# A nanobody against a DUF4279 domain protein

The target is a DUF4279 domain-containing protein from Pseudomonadota, possibly just one domain of it: MGALERSVATLRVSGEDLRPEEITALLGASPTYSHTKGDLRVSASGNERRLKFGIWNLSATVTEPEDLNAQVDELLAQLTSDLAVWRELSERYSIDLFCGWFMANSNDGVSIAPGILLALGARGIELDLDIYSPTDD

The starting binder is a nanobody, numbered here sequentially along its chain: QVQLVESGGGLVRPGGSLRLSCAASGSTISSYPMGWYRQAPGKQRELVARIIKNGYTYYADSVKGRFTISRDNAKNAVYLQMNSLKPEDTAVYYCNADKGGIDAETYWGQGTQVTVSS

Structure prediction before any mutation:
């Protein structure tokens, strides 16, 4: 079984009334991207819309080949280990780990360590997978 | 191996003020997220205030505008200034040092009692 060619991992916290500064103080790290409900976005065609919810995202270093376990370690090493804080957040916001998995072959795999699975579960972090097939020449 | 010792608790009338101190020893706390938590009888422990390395702070809604967390890295200490105290603030207050990570130890003090009553 081959390893995935590339792994992208982003911790995402979202909610209608989410304030990024508050999430930063609670979790203990600055996000790689954030926005607040009501922020204005203008599409490439010039259409305007106001965002309906807030987002706080923290991206791990991309790995090639994949190393999801290291990516979760990297993310959680920066963030609070107080599970009561995580429980409060998960009651108010949606929390997931967005995983972009890029296959090199028609049959590649990922192993997730039991400690990593427990750490994600204890924090109420949903695993959200977006798996891309290989690009053949 | 961080040891935390709280002080400054006591009995105070509603509307009064107290300043809690948390002295750390064993390791420098300048890079750790630090927090004050409280636990009233029969209730779960709750986060009251938190300060992180870059100066960002968090306050529970119930204490915003009344409590201020601060850090003095030279003294290896964290403080909680509590103004306009209410009976609902009665609890044991704990200092916490949060190293972060999956299996990192969090460090707690022994607690200091704050009682707000007429």
């Amino acid at each position: 079984m081959g390893a995935l060619e590339r792994s992208v991992a982003t911790l995402r916290v979202s909610g209608e009334d989410l304030r990024p500064e508050e999430i930063t103080a609670l979790l203990g790290a600055s996000p790689t991207y954030s926005h607040t409900k009501g922020d204005l976005r203008v599409s490439a065609s010039g259409n305007e819309r106001r965002l309906k919810f807030g987002i706080w995202n923290l991206s791990a270093t991309v790995t090639e080949p994949e190393d999801l376990n290291a990516q979760v370690d990297e993310l959680l090493a920066q963030l609070t280990s107080d599970l009561a804080v995580w429980r409060e957040l998960s009651e108010r916001y949606s929390i997931d780990l967005f995983c972009g998995w890029f296959m090199a072959n028609s049959n590649d795999g990922v192993s997730i360590a039991p400690g990593i699975l427990l750490a994600l579960g204890a924090r109420g972090i949903e695993l959200d997978l977006d798996i891309y097939s290989p690009t053949d020449d | 191996q961080v040891q935390l010792v709280e002080s400054g608790g006591g009995l105070v009338r509603p509307g009064g003020s107290l300043r809690l101190s948390c002295a750390a020893s064993g390791s420098t706390i300048s890079s750790y997220p630090m927090g004050w938590y409280r636990q009233a009888p029969g209730k779960q422990r709750e986060l009251v205030a938190r300060i992180i390395k870059n100066g960002y702070t968090y306050y529970a809604d119930s204490v915003k505008g009344r409590f201020t967390i601060s850090r003095d890295n030279a003294k290896n200490a964290v403080y909680l200034q509590m103004n306009s105290l209410k009976p609902e603030d009665t609890a044991v207050y704990y200092c916490n040092a949060d190293k972060g990570g999956i299996d990192a130890e969090t460090y707690w003090g022994q607690g200091t009692q704050v009682t707000v009553s007429s």

The site has two adjoining parts. One is the target's helix from E21 to L27, with G28 just beyond its end. The other runs from the helical residues L76 to Q78 into the loop from L79 to D82, with R123 nearby. The binder's CDR2 lies over the first part and its CDR3 meets the second, while framework residues Y37 and K64 reach the target's D82 and E22, respectively.

All structures and binding effects here are model predictions, and experiments might show something different. Each candidate is made from, and compared with, the best design so far, which I call the template.

## CDR3 and CDR2 at the helix ends

The first candidate carries G101D in CDR3, and predicted affinity decreases sharply. The glycine hydrogen-bonds, backbone to backbone, with the target's L76 and L79, and its backbone also bonds to the target's R123. With aspartate, the model finds no reliable way to dock the binder. Such a close main-chain approach probably leaves little room for a side chain.

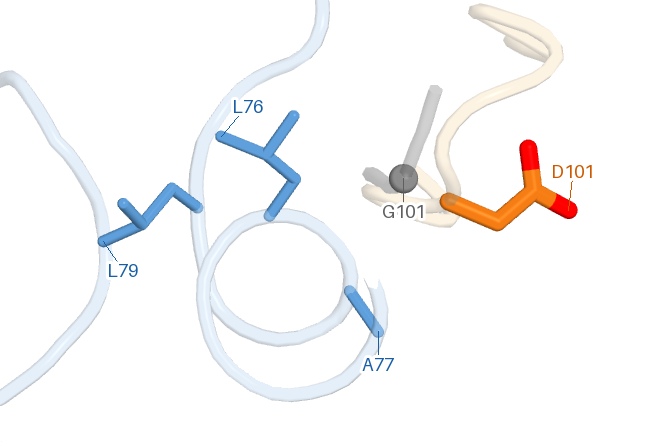
G101D near the target's L76, A77 and L79, with the old side chain gray, the new one orange and target residues blue. Only one of the repeated predictions is pictured each time, with dashes for its possible hydrogen bonds; the text counts only contacts that most of the models share.

T106L, further along CDR3, is expected to enhance affinity. The threonine only grazes the target's S81, whereas leucine rests against the target's D82. A nonpolar side chain can cover the carbon portion of an aspartate, and leucine's extra reach may be what allows that here. This candidate becomes the template.

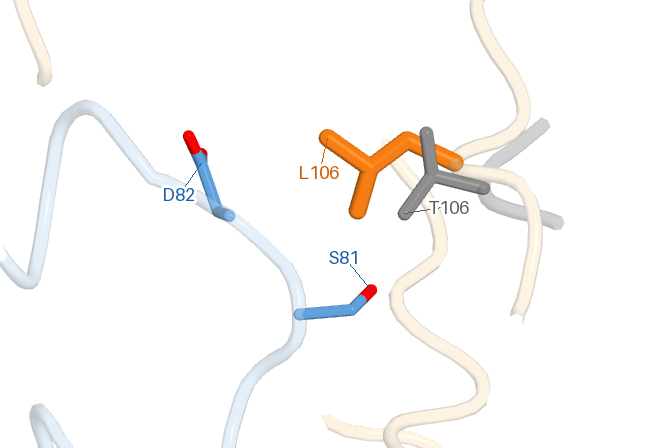
T106L beside the target's S81 and D82.

With I52L in CDR2, computed binding goes down. Isoleucine sits against the target's T24, A25 and G28, and leucine keeps only A25 and G28. Its neighbors in the binder lose packing too, R50 against the target's L26 and Y56 against E21 and A25. Moving the branch one carbon outward seems to upset how CDR2 seats on the helix, so I52 stays.

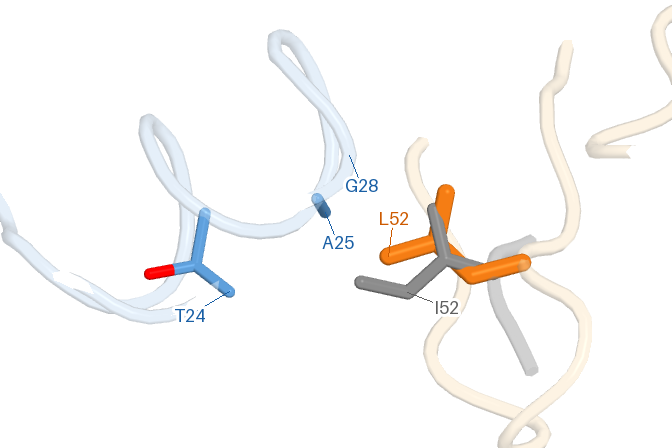
I52L with the target's T24, A25 and G28.

Next comes G100R in CDR3, and predicted affinity increases. This glycine makes only glancing contact with the target's A77 and L79 to S81. Arginine lies along the target's Q78 and L79 and hydrogen-bonds to the backbone of G28. Its long, flexible stem and polar tip appear well suited to bridging the two parts of the site. R100 joins L106 in the template.

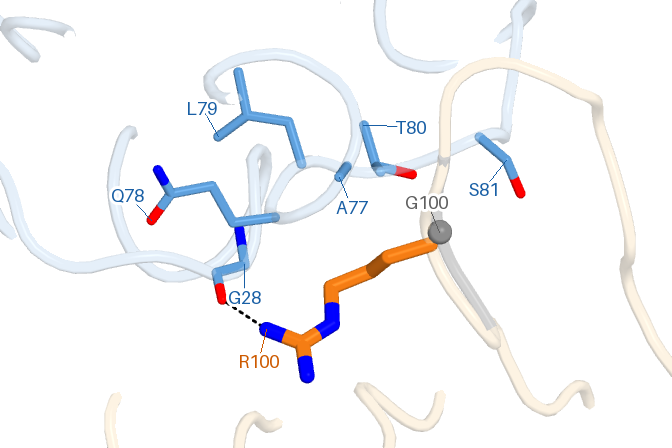
G100R among the target's G28 and A77 to S81.

## CDR3 along the target's loop

D103F is predicted to be harmful. The binder's aspartate just brushes the target's S81, and phenylalanine finds no lasting partner, although the binder's R100 gains a hydrogen bond to the backbone of the target's Q78. The contacts do not explain the decrease, and the mutation is dropped.

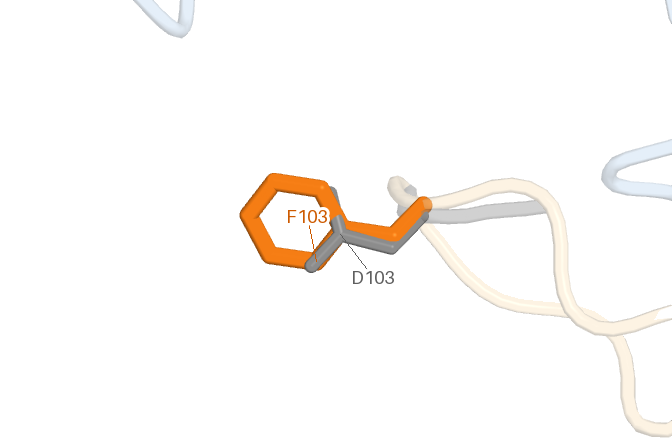
D103F, with no target residue close enough to be drawn.

For D98R, also in CDR3, computed binding goes down steeply. The aspartate lies against the target's T80 and hydrogen-bonds to T80 and S81, including the S81 backbone. The arginine candidate has no dependable binding mode. A compact hydrogen-bond acceptor has become a long, positive donor, which is presumably a poor match for the loop's hydroxyls and backbone amide. The template keeps D98.

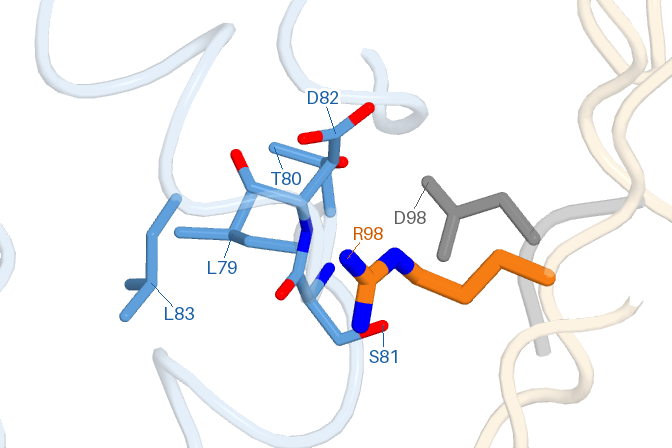
D98R, laid onto the template's pose, with the target's L79 to L83.

D103Y is predicted to be harmless, leaving affinity about where it was. The aspartate's faint contact with the target's S81 gives way to an equally faint one with the target's G115. Tyrosine's hydroxyl may make an exposed ring easier to tolerate than phenylalanine, but neither finds a real foothold. The template is unchanged.

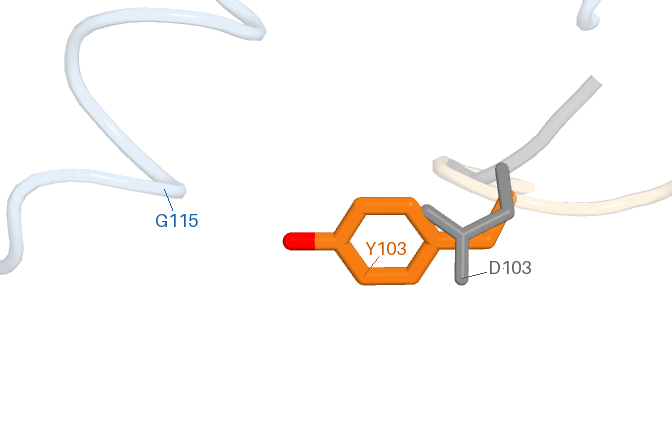
D103Y near the target's G115.

L106H is expected to hurt badly. Histidine keeps leucine's contact with the target's D82 and adds hydrogen bonds to S81 and the D82 backbone. The binder's A104 backbone also picks up S81, and its I102 meets the target's D73. However, the binder's D98 loses its bonds to S81, and its R50 loses one to the target's T80. My reading is that histidine competes for the loop and displaces interactions worth more than those it brings. Leucine is retained.

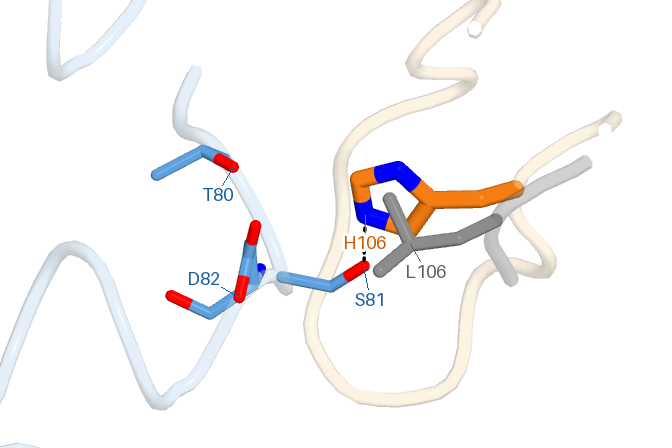
L106H beside the target's T80, S81 and D82.

With G101K, predicted affinity decreases by a wide margin. In the current template, the glycine's main chain bonds to the target's L79 backbone and to R123, but with lysine the complex cannot be placed with any certainty. Both a negative and a positive residue have now had this effect, which points to space or backbone geometry more than charge. G101 stays.

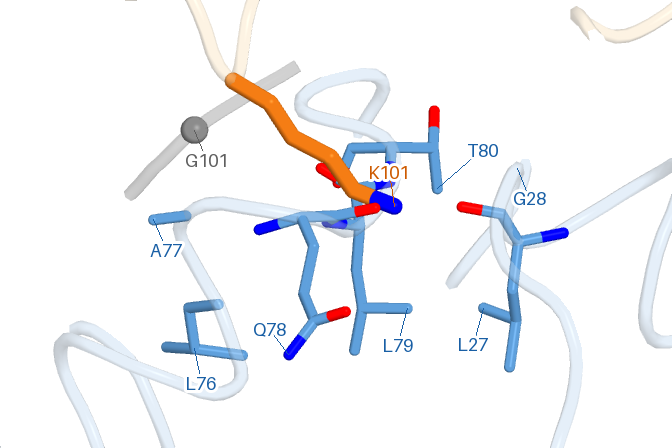
G101K, laid onto the template's pose, with the target's L27, G28 and L76 to T80.

## The helix face and the neighboring CDR3 turn

The next candidate pairs I52P with Y56R in CDR2, and together they are expected to reduce affinity greatly. In the template, I52 covers the target's T24, A25 and G28, and Y56 covers E21, T24 and A25. The pair leaves no credible docked arrangement. Proline could distort the backbone, and arginine gives up a flat aromatic surface, but their effects cannot be separated. Neither is kept.

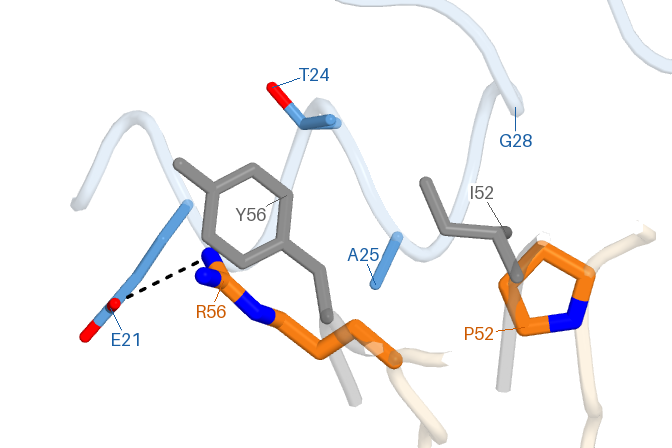
I52P and Y56R with the target's E21, T24, A25 and G28.

R100W is predicted to be very harmful. Arginine reaches past the target's Q78 and L79 to bond with the G28 backbone, whereas the tryptophan candidate never settles on a convincing position. Since this spot accepts both glycine and arginine, the likely difficulty is a broad, rigid ring where a slender chain can thread through. Arginine remains.

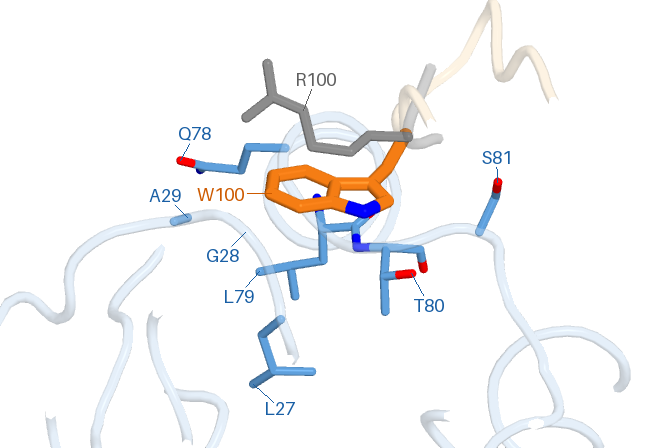
R100W, laid onto the template's pose, with the target's L27 to A29 and Q78 to S81.

When D98Y and G101N are introduced together, computed binding goes down drastically. The template's D98 holds the target's T80 and S81, and its G101 holds L79 and R123, but the candidate yields no trustworthy complex. Each position has already proved sensitive alone, so either mutation could be responsible, and both are discarded.

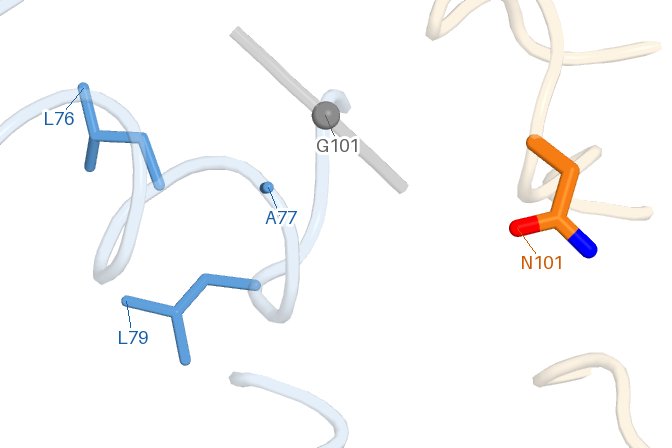
G101N, laid onto the template's pose, with the target's L76, A77 and L79.

Combining P33I in CDR1 with Y56F in CDR2 is expected to enhance affinity greatly. Proline hardly reaches the target's G28, while isoleucine nestles against both G28 and T80. Phenylalanine covers the target's E21, T24 and A25 just as tyrosine does, so that packing does not need the hydroxyl. Hydrogen bonds are lost from the binder's Y58 to the target's E88 and from the binder's E105 backbone to the target's S81. The new nonpolar contact at position 33 is a plausible source of the gain, but neither mutation is tested alone. Both enter the template.

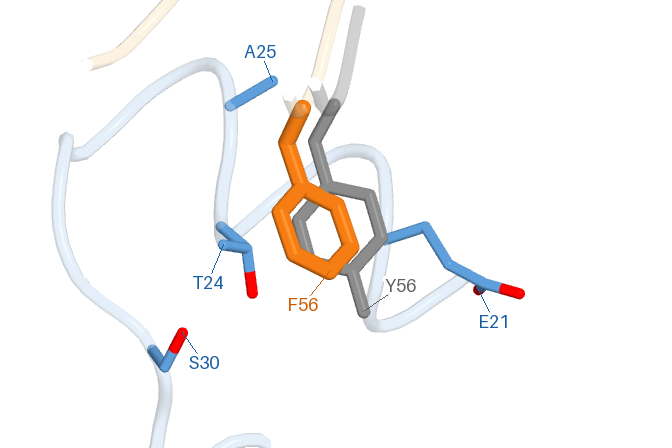
Y56F with the target's E21, T24, A25 and S30.

## Hydrogen bonds around T80, S81 and S30

On this template, G101V makes predicted affinity decrease markedly. The glycine's main chain here bonds to the backbone of the target's L76 and L79 and to S81. With valine, the docking becomes uncertain. A nonpolar side chain thus fares like the charged ones, suggesting that the turn needs glycine's small size or conformational freedom. The glycine is kept.

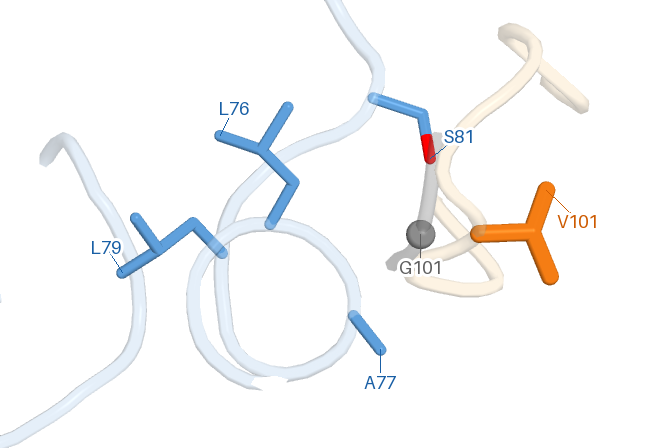
G101V near the target's L76, A77, L79 and S81.

D98Q is expected to reduce affinity severely. Glutamine preserves a hydrogen bond to the target's T80, but loses aspartate's bonds to S81 and its snug fit against both residues. The binder's R100 gains contact with the target's G28, and its G101 a backbone bond to A77, evidently without compensating. A longer, neutral amide seems unable to grip the loop as the carboxylate does, and it is not adopted.

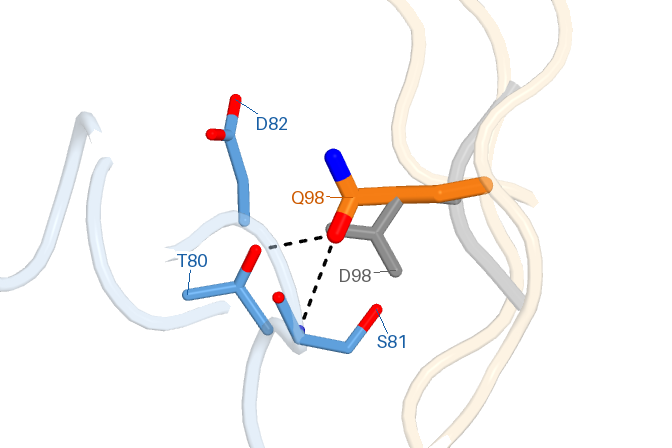
D98Q beside the target's T80, S81 and D82.

Computed binding also goes down heavily with D98T. In place of the aspartate's network with the target's T80 and S81, there is no well-defined interface to inspect. Being small and polar is apparently not enough, and the carboxylate's charge and geometry probably both matter. D98 stays.

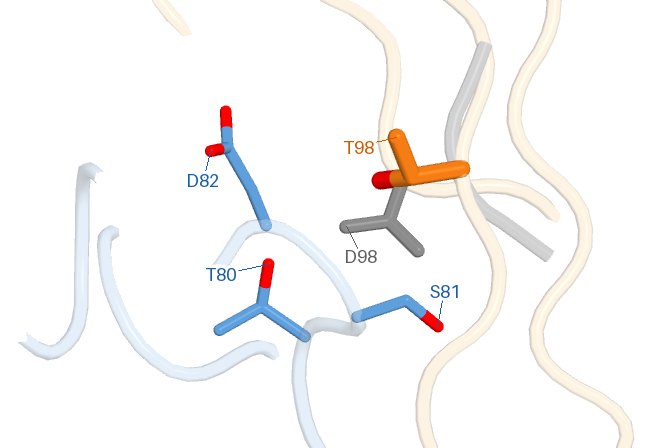
D98T, laid onto the template's pose, with the target's T80, S81 and D82.

R50D in CDR2 is predicted to be highly harmful. The arginine rests on the target's L26 and hydrogen-bonds to the backbone of A25 and L26 as well as to T80. Aspartate leaves the binder without a reliable placement. Carbonyls at the end of a helix welcome a positive donor, and a short acid would likely both fall short of them and be repelled. The template keeps R50.

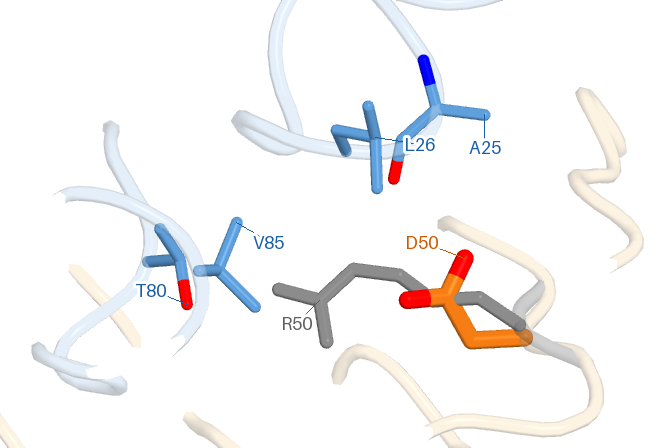
R50D, laid onto the template's pose, with the target's A25, L26, T80 and V85.

N54E, also in CDR2, is expected to help. The asparagine hydrogen-bonds to the target's S30, whereas glutamate has no persistent contact with the target. The binder's E105 backbone regains its bond to the target's S81, and its I52 loses contact with A25. These shifts do not clearly account for the improvement, though they suggest the S30 bond is dispensable. The mutation is carried forward.

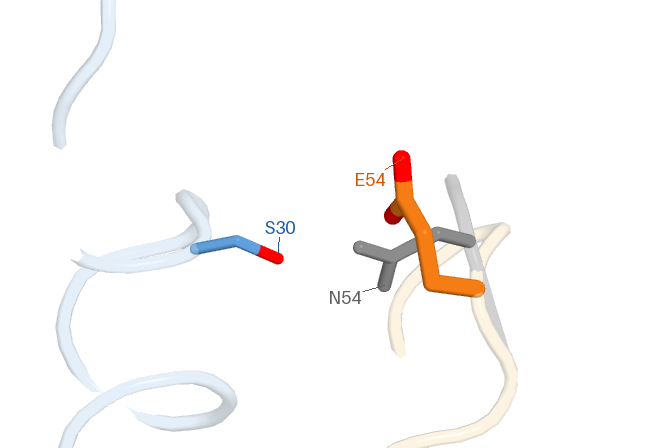
N54E near the target's S30.

## The whole interface

The best design carries P33I, N54E, Y56F, G100R and T106L. Its interface is modelled with confidence, and its predicted affinity is far higher than that of the starting nanobody.

Its sequence is: QVQLVESGGGLVRPGGSLRLSCAASGSTISSYIMGWYRQAPGKQRELVARIIKEGFTYYADSVKGRFTISRDNAKNAVYLQMNSLKPEDTAVYYCNADKRGIDAELYWGQGTQVTVSS

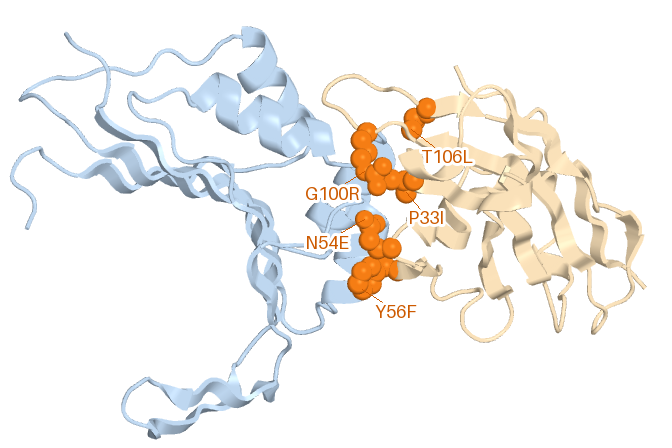
The final complex, with the target pale blue, the binder pale orange and the side chains that differ from the start as orange spheres.

Against the target's L76 to D82 stretch, the predictions favor an aspartate at binder position 98 to hold T80 and S81, and a glycine at 101 so that the main chain can meet L76, L79 and R123. They favor a flexible arginine at 100 that spans to G28, and a leucine at 106 against D82, which the binder's Y37 also hydrogen-bonds.

On the target's E21 to G28 stretch, they favor the binder's R50 at the helix-end carbonyls, isoleucine at 52 and an aromatic ring at 56, with I33 and F56 supported as a pair. The binder's Y58 and K64 complete this side around the target's E22, though neither is varied. Glutamate is preferred to asparagine at 54, for unclear reasons.

The predictions argue against adding a side chain at 101, replacing D98, or putting an acid at 50 or a bulky ring at 100, and they show no benefit from aromatics at 103. New hydrogen bonds also deserve caution if, as with histidine at 106, they come at the expense of the existing hold on the target's T80 and S81.